# Designing a minibinder against the toxin RelE

The target is the addiction module toxin RelE from Gammaproteobacteria.

Target sequence: MANITQILQTPTFKKAVKKLHKNQKTDLDNAIKELMKEPLLGEQKKGDLSFLRVHKFKMVKQLTLLGYSYEDGTVTLELMALGSHENFYRDVKNIF

Starting binder sequence: MKSADELIDEMIEELQEAAKKRDYEKLKEVFQKYVERIEKEHGGKLSEKQLERLYEALMIFKIGAYRILGNKLEKYELEQ

Predicted starting complex, target first:
């Protein structure tokens, strides 16, 4: 049975969260609580990226992707990325 | 000519390989190369589902970069 007692985030995830309005943060926290109960819900990526799972949820009616890592049998969720495909090109510009 | 789905498949595979080798410069090169090619060959023609797959590739890039650069994790606090 999953027993999540620790939630960690990357600096990139922290920056994304700081930009959220209160209602967006509420929806994010509800999604995280769901993952604490069922950490294997996110779609596990294949091969060498099997540590990565992607969970889809609605953040104020916007489909949003939460990238996280969880190893079965452990107590820690690692929150790694947050975003929506509607912002793909904006988010790409911020990298390069 | 490769389809958008074929290009996205290749992109994801090459990103995974660069991340496995912990090669940050290759990771950036692969991501930029495929974004440019997909825009050139399929810009304006991408479905919602294909754009979702592209965003997943962006997440792979960000997470691969995080693993290579070794940034420190911080606690996340849930609100009541």
């Amino acid at each position: 049975m999953a027993n999540i007692t620790q939630i960690l985030q990357t600096p990139t995830f922290k920056k994304a969260v700081k930009k959220l309005h209160k209602n967006q943060k509420t929806d994010l926290d509800n999604a995280i609580k769901e993952l604490m109960k069922e950490p294997l819900l996110g779609e596990q990526k294949k091969g060498d990226l099997s540590f990565l799972r992607v969970h889809k949820f609605k953040m104020v009616k916007q489909l949003t992707l939460l990238g996280y890592s969880y190893e079965d049998g452990t107590v820690t969720l690692e929150l790694m990325a947050l975003g929506s495909h509607e912002n793909f090109y904006r988010d790409v510009k911020n990298i390069f | 000519m490769k389809s958008a789905d074929e290009l996205i498949d290749e992109m994801i595979e090459e990103l995974q390989e660069a991340a496995k080798k912990r090669d940050y410069e290759k990771l950036k090169e692969v991501f930029q190369k495929y974004v440019e090619r997909i825009e050139k060959e399929h810009g304006g023609k991408l479905s919602e589902k294909q754009l979702e797959r592209l965003y997943e590739a962006l997440m792979i890039f960000k997470i691969g970069a995080y693993r290579i650069l070794g940034n420190k994790l911080e606690k996340y606090e849930l609100e009541q």

Every structure and outcome here is a computed prediction, and none comes from measurement.

## The binder's helices and neighboring strand

Problem: Binder Leu58 rests against target Phe88 and Ile95, and binder Leu73, in a loop, against target Leu8, Thr10 and Glu78. What does L58F/L73F do?

Solution: Predicted affinity holds steady, so the starting design remains the reference, the best design so far and the basis for the next round. The rings add contacts with target Asp91, Val92 and Gln9, but losses elsewhere, including binder Glu39's hydrogen bond, may offset them.

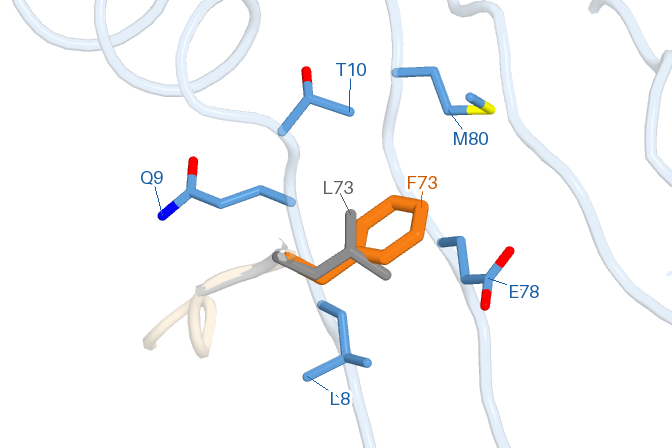
L73F beside target Leu8, Gln9, Thr10 and Glu78, with the old side chain gray, the new one orange and target residues blue. Here and below, any dashes link polar atoms that lie close in one sampled model; the discussion ignores those that don't recur across predictions.

Problem: Glu39, on the binder's second helix, hydrogen-bonds to target Tyr89. How does the charge reversal E39R fare?

Solution: The predicted effect is negative. The variant cannot be placed confidently, so a poor fit between the long, positive arginine and target Tyr89 is only a guess.

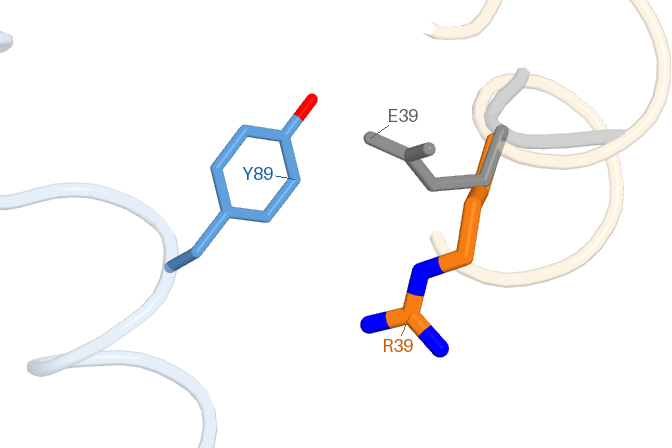
E39R near target Tyr89, with the variant overlaid on the earlier pose.

Problem: Binder Phe61 touches target Ile95 and Phe96. In the binder's strand, Glu74 pairs backbones with target Gln9 and forms a salt bridge with target Lys14. What follows from F61V/E74F?

Solution: The variant ties with the reference. Valine keeps the same hydrophobic partners, while binder Phe74 retains the backbone bond and lies against target Pro11 and Lys14, perhaps compensating for the salt bridge.

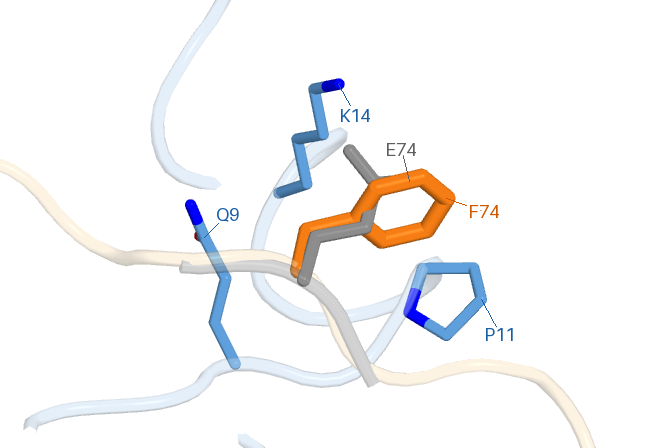
E74F with target Gln9, Pro11 and Lys14.

Problem: Gln16, on the binder's first helix, touches target Leu49, while binder Leu73 covers target Leu8, Thr10 and Glu78. What happens when Q16S/L73G shrinks both?

Solution: Little changes in silico. Serine still reaches target Leu49, while glycine only grazes target Gln9 and Glu78. Either the leucine's packing is dispensable or the mutations offset each other.

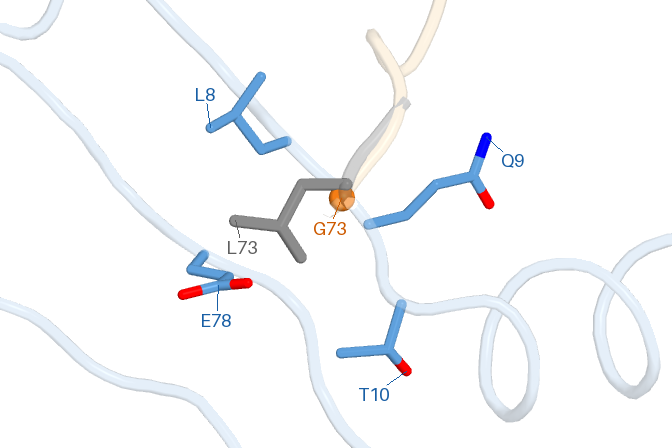
L73G with target Leu8, Gln9, Thr10 and Glu78.

Problem: Binder Glu74 and Tyr76 pair backbones with target Gln9 and Ile7. The tyrosine also nestles among target Phe13, Val17, Ile32 and Leu79 and hydrogen-bonds to target Lys25 and Asp29. What comes of E74L/Y76F?

Solution: The predicted effect is neutral. Yet the binder shifts, and neither new residue holds a stable target contact. Binder Gln16 moves to target Ser50 and Leu52, so this tie says little about the original pocket.

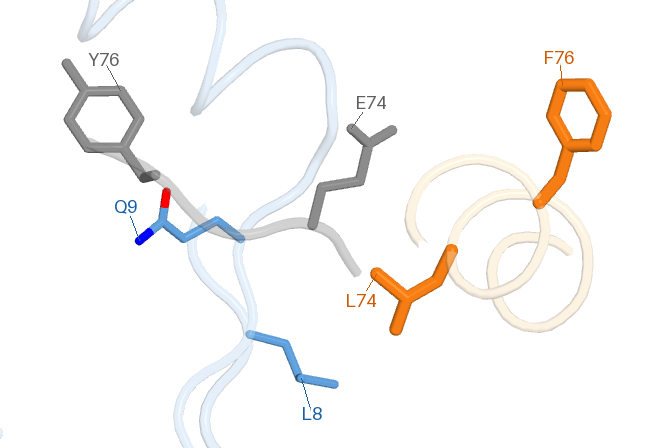
E74L/Y76F near target Leu8 and Gln9, with the old binder overlaid on the new pose.

Problem: On the binder's third helix, Tyr55 sits among target Leu65, His85 and Phe88 and hydrogen-bonds to target Asp91. Binder Tyr66 touches target Thr10 and Met80. How does Y55Q/Y66K compare?

Solution: It underperforms in silico and yields no reliable pose. Losing binder Tyr55's broad aromatic packing is a plausible cause, though the mutations are not tested separately.

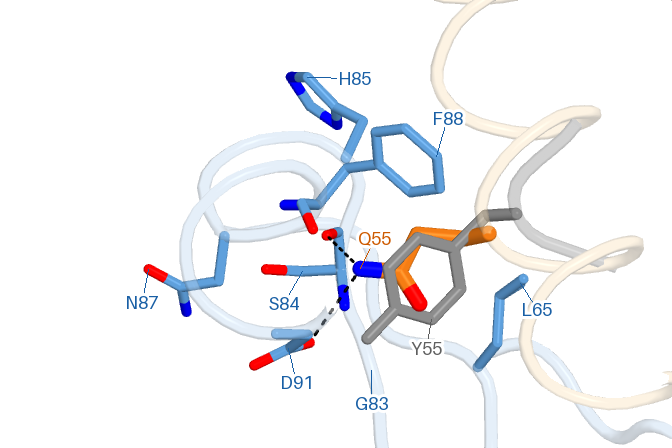
Y55Q with target Leu65, His85, Phe88 and Asp91.

## Polar contacts along the interface

Problem: Binder Glu39 hydrogen-bonds to target Tyr89, and binder Lys75 bonds through its backbone to target Gln9. What is the effect of E39Q/K75Y?

Solution: Predicted affinity stays level. Both bonds survive, and the tyrosine adds packing against target Gln6 and Leu8 without evident benefit. Binder position 39 apparently does not require a negative charge.

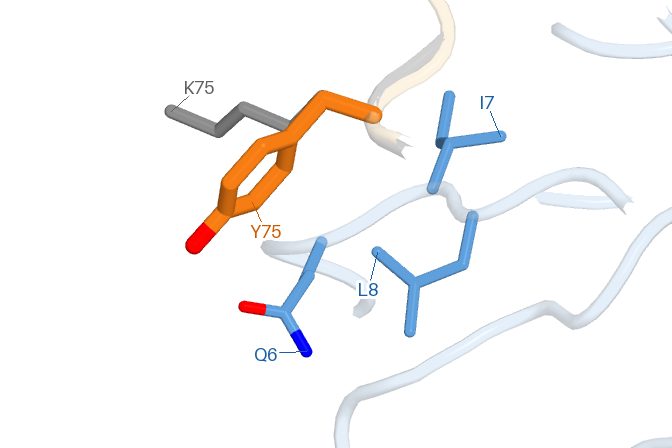
K75Y with target Gln6, Ile7 and Leu8.

Problem: Binder Glu56, on the third helix, forms a salt bridge with target Lys45. What happens with E56M?

Solution: The modelled interface is about as good as before. Methionine lies against target Lys45 and Val54, so nonpolar contact may stand in for the charge pair.

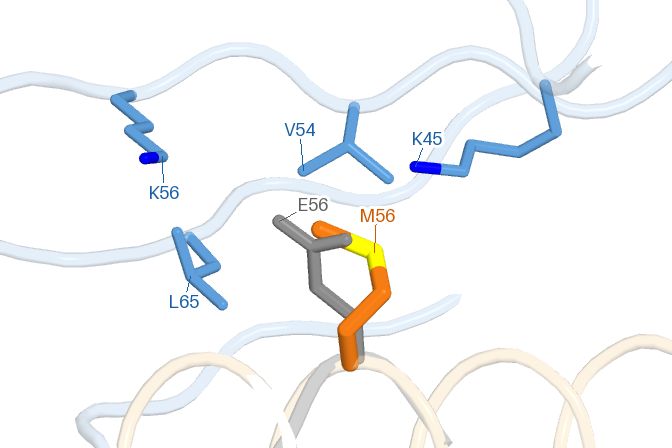
E56M with target Lys45, Val54, Lys56 and Leu65.

Problem: Binder Lys75 holds target Gln9 through a backbone hydrogen bond. Does shortening it with K75S matter?

Solution: The prediction hardly moves. Serine makes the same bond, as expected for an interaction that does not use the side chain.

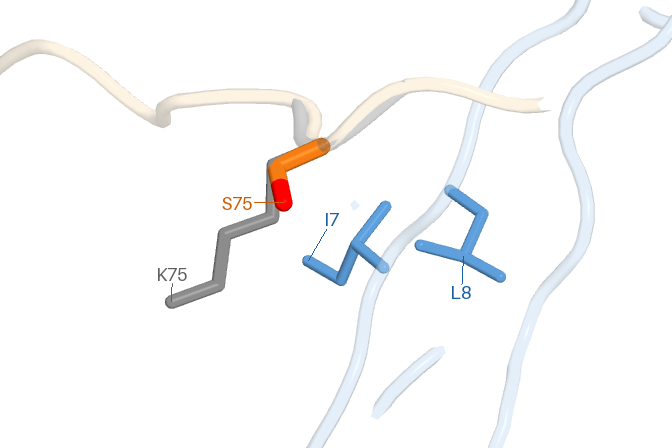
K75S beside target Ile7 and Leu8.

## The binder's tail and helical packing

Problem: Leu78, in the binder's tail, lies against target Ile7, Asp29, Ile32, Lys33 and Met36. What does L78F bring?

Solution: This round is a draw in silico, and the starting design is still the reference. The ring meets the same partners, suggesting room for either hydrophobic residue, and binder Glu79 no longer sits near the like-charged target Asp29.

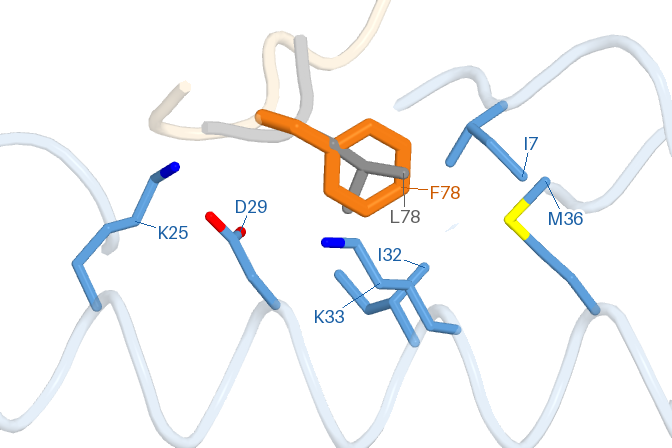
L78F with target Ile7, Asp29, Ile32, Lys33 and Met36.

Problem: Binder Glu48 hydrogen-bonds to target His85, and binder Met59 presses against the target's strands at Val54, Leu65, Leu66 and Ala81. How does E48T/M59Y fare?

Solution: The pair is expected to hurt. No dependable pose emerges. A rigid tyrosine may not fit where flexible methionine does, or the shorter threonine may miss target His85.

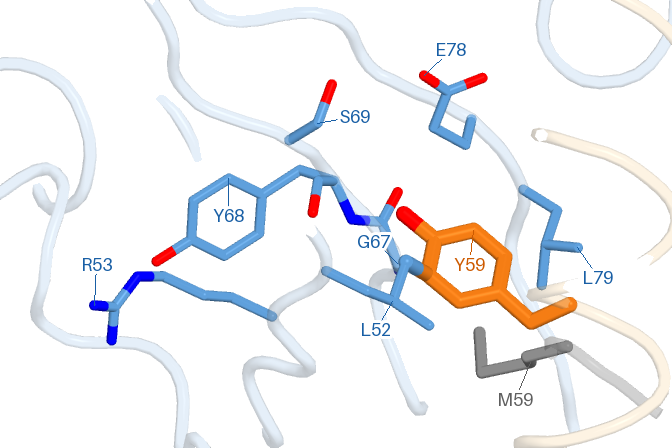
M59Y with target Leu52, Arg53, Gly67 and Tyr68.

Problem: Binder Gln16 touches target Leu49, and binder Leu78 occupies the patch around target Ile32 and Met36. What does Q16S/L78F do?

Solution: Predicted affinity rises, and this variant becomes the reference. Both residues keep their partners. Binder Glu79 again escapes the nearby charge of target Asp29, while binder Tyr76 loses its bond to target Lys25. Since L78F alone is neutral, serine seems to contribute, by itself or through the combination, but the contacts do not explain how.

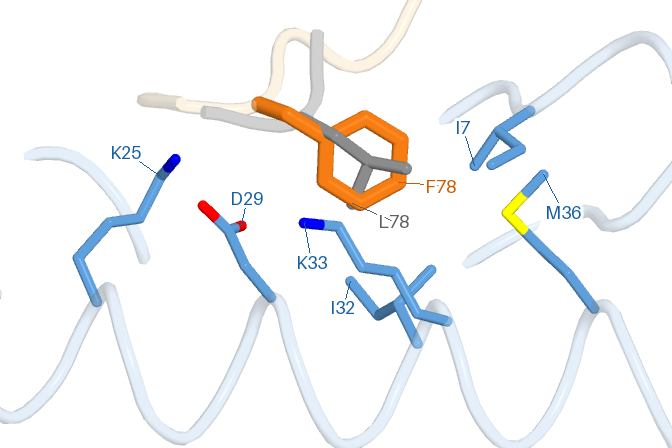
L78F, here paired with Q16S, among target Ile7, Ile32, Lys33 and Met36.

Problem: Phe31, on the binder's second helix, now leans on target Val92 and Phe96. What follows from F31M?

Solution: It matches the reference in silico. Methionine touches target Phe88 and Phe96, while binder Val35 and Leu58 pick up target Val92, suggesting that this hydrophobic patch can repack.

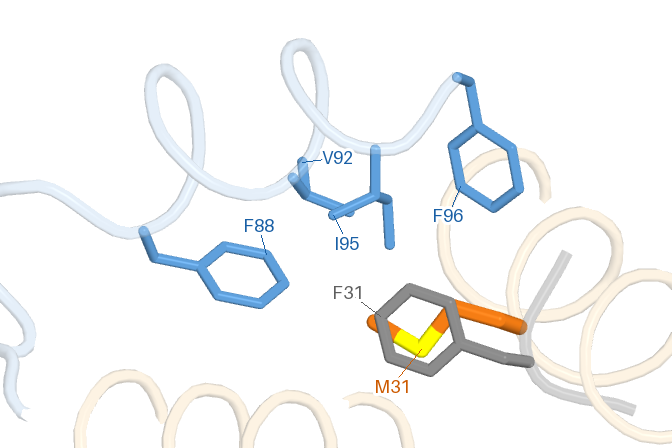
F31M with target Phe88, Val92, Ile95 and Phe96.

Problem: Binder Ser16 contacts target Leu49, and binder Lys28 lies along target Phe96. How does S16Q/K28M compare?

Solution: The modelled interface deteriorates. Both positions keep their partners, but binder Phe61 loses target Phe96 and binder Lys62 loses target Ile95. This fits a preference for serine at 16, although K28M could also be responsible.

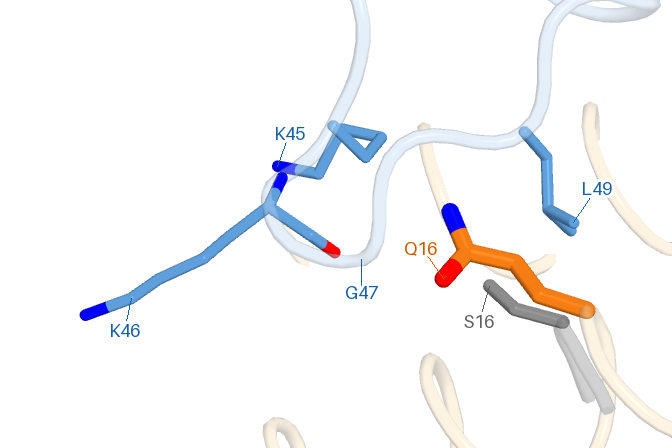
S16Q with target Lys45, Lys46, Gly47 and Leu49.

## The third helix near target Met80

Problem: Binder Ile63 sits against target Phe51, Leu52, Gly67 and Met80. What happens when I63A trims it to a methyl group?

Solution: Predicted affinity rises sharply, making this the new reference. Alanine still touches target Phe51, Leu52 and Met80, and binder Phe31 regains target Phe88. The branched isoleucine may crowd this spot, whereas alanine, which also favors helices, may let the helix settle.

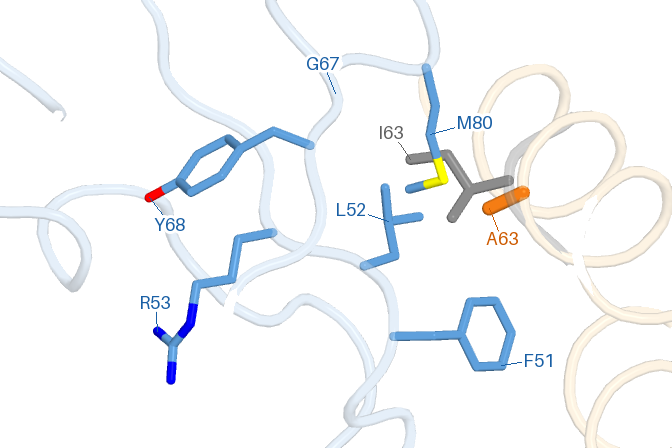
I63A with target Phe51, Leu52, Gly67 and Met80.

Problem: Binder Lys62 touches target Ile95, and binder Tyr66 touches target Thr10. What comes of K62Q/Y66H?

Solution: The predicted effect is positive, and both mutations join the reference. The old partners remain, while glutamine adds target Thr12 and histidine adds target Met80. These more compact polar side chains may fit better, though neither can be credited alone.

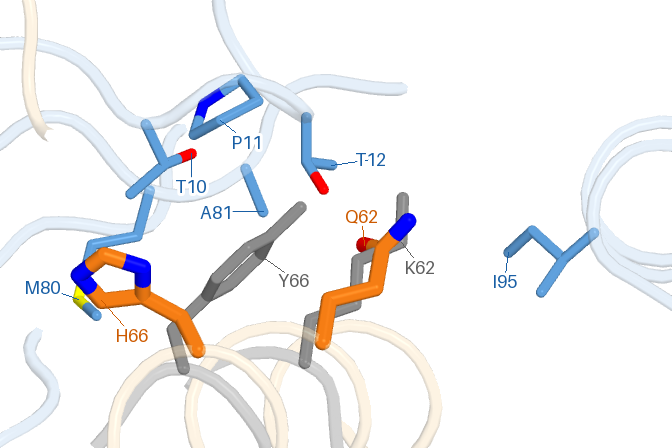
K62Q/Y66H with target Thr10, Thr12, Met80 and Ile95.

Problem: Binder Ala63 faces target Phe51, Leu52 and Met80, and binder Phe78 covers the patch around target Ile7, Ile32 and Met36. What does A63F/F78D do?

Solution: Predicted affinity falls. The new ring reaches target Leu49 and Ser50 while losing target Phe51, and the aspartate only brushes target Lys25 and Asp29. Lost hydrophobic packing in the tail, added bulk on the helix, or both could be the cause.

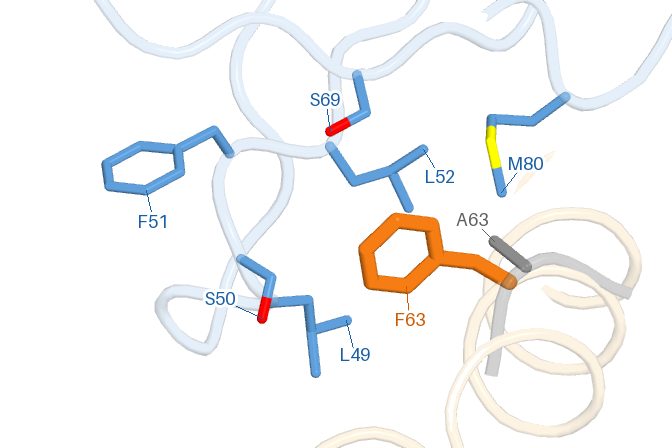
A63F with target Leu49, Ser50, Phe51, Leu52 and Met80.

Problem: With binder Ala63 still against target Phe51, Leu52 and Met80, how does A63I fare beside the binder's Gln62 and His66?

Solution: The modelled interface deteriorates greatly. Isoleucine meets the same partners, but binder Met59 loses target Val54. The variant carrying the larger phenylalanine suffers less, so branching near the backbone may matter more than size alone.

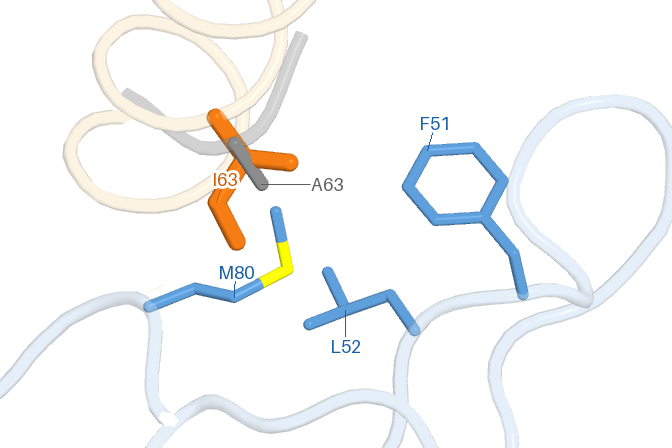
A63I with target Phe51, Leu52 and Met80.

## The whole interface

The best design carries Q16S/K62Q/I63A/Y66H/L78F. It far outperforms the starting design in silico, and its interface is predicted with confidence.

Final binder sequence: MKSADELIDEMIEELSEAAKKRDYEKLKEVFQKYVERIEKEHGGKLSEKQLERLYEALMIFQAGAHRILGNKLEKYEFEQ

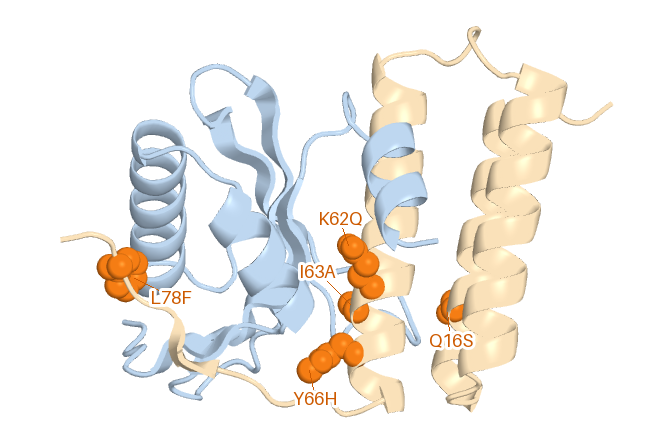
The final complex, with the target pale blue, the binder pale orange and side chains that differ from the start as orange spheres.

The predictions favor a binder whose third helix fits closely against RelE. The clearest preference is for alanine at binder position 63, facing target Phe51, Leu52 and Met80. Nearby, the polar binder pair Gln62 and His66 is favored. Binder Tyr55 and Met59 supply broad aromatic and flexible hydrophobic packing and seem worth keeping, although each is replaced only alongside another mutation.

Beyond the helix, the binder's strand pairs backbones with target Ile7 and Gln9 and places its Tyr76 in a largely hydrophobic pocket. The models favor a hydrophobic residue at binder position 78, with Phe78 and a small Ser16 expected to help together. Binder positions 31, 56 and 75 tolerate the alternatives tried, and extra contacts alone do not ensure a predicted gain.

Above all, the predictions argue against isoleucine at binder position 63. They also disfavor arginine at 39, where glutamate or glutamine can bond to target Tyr89, and, less certainly, aspartate at 78.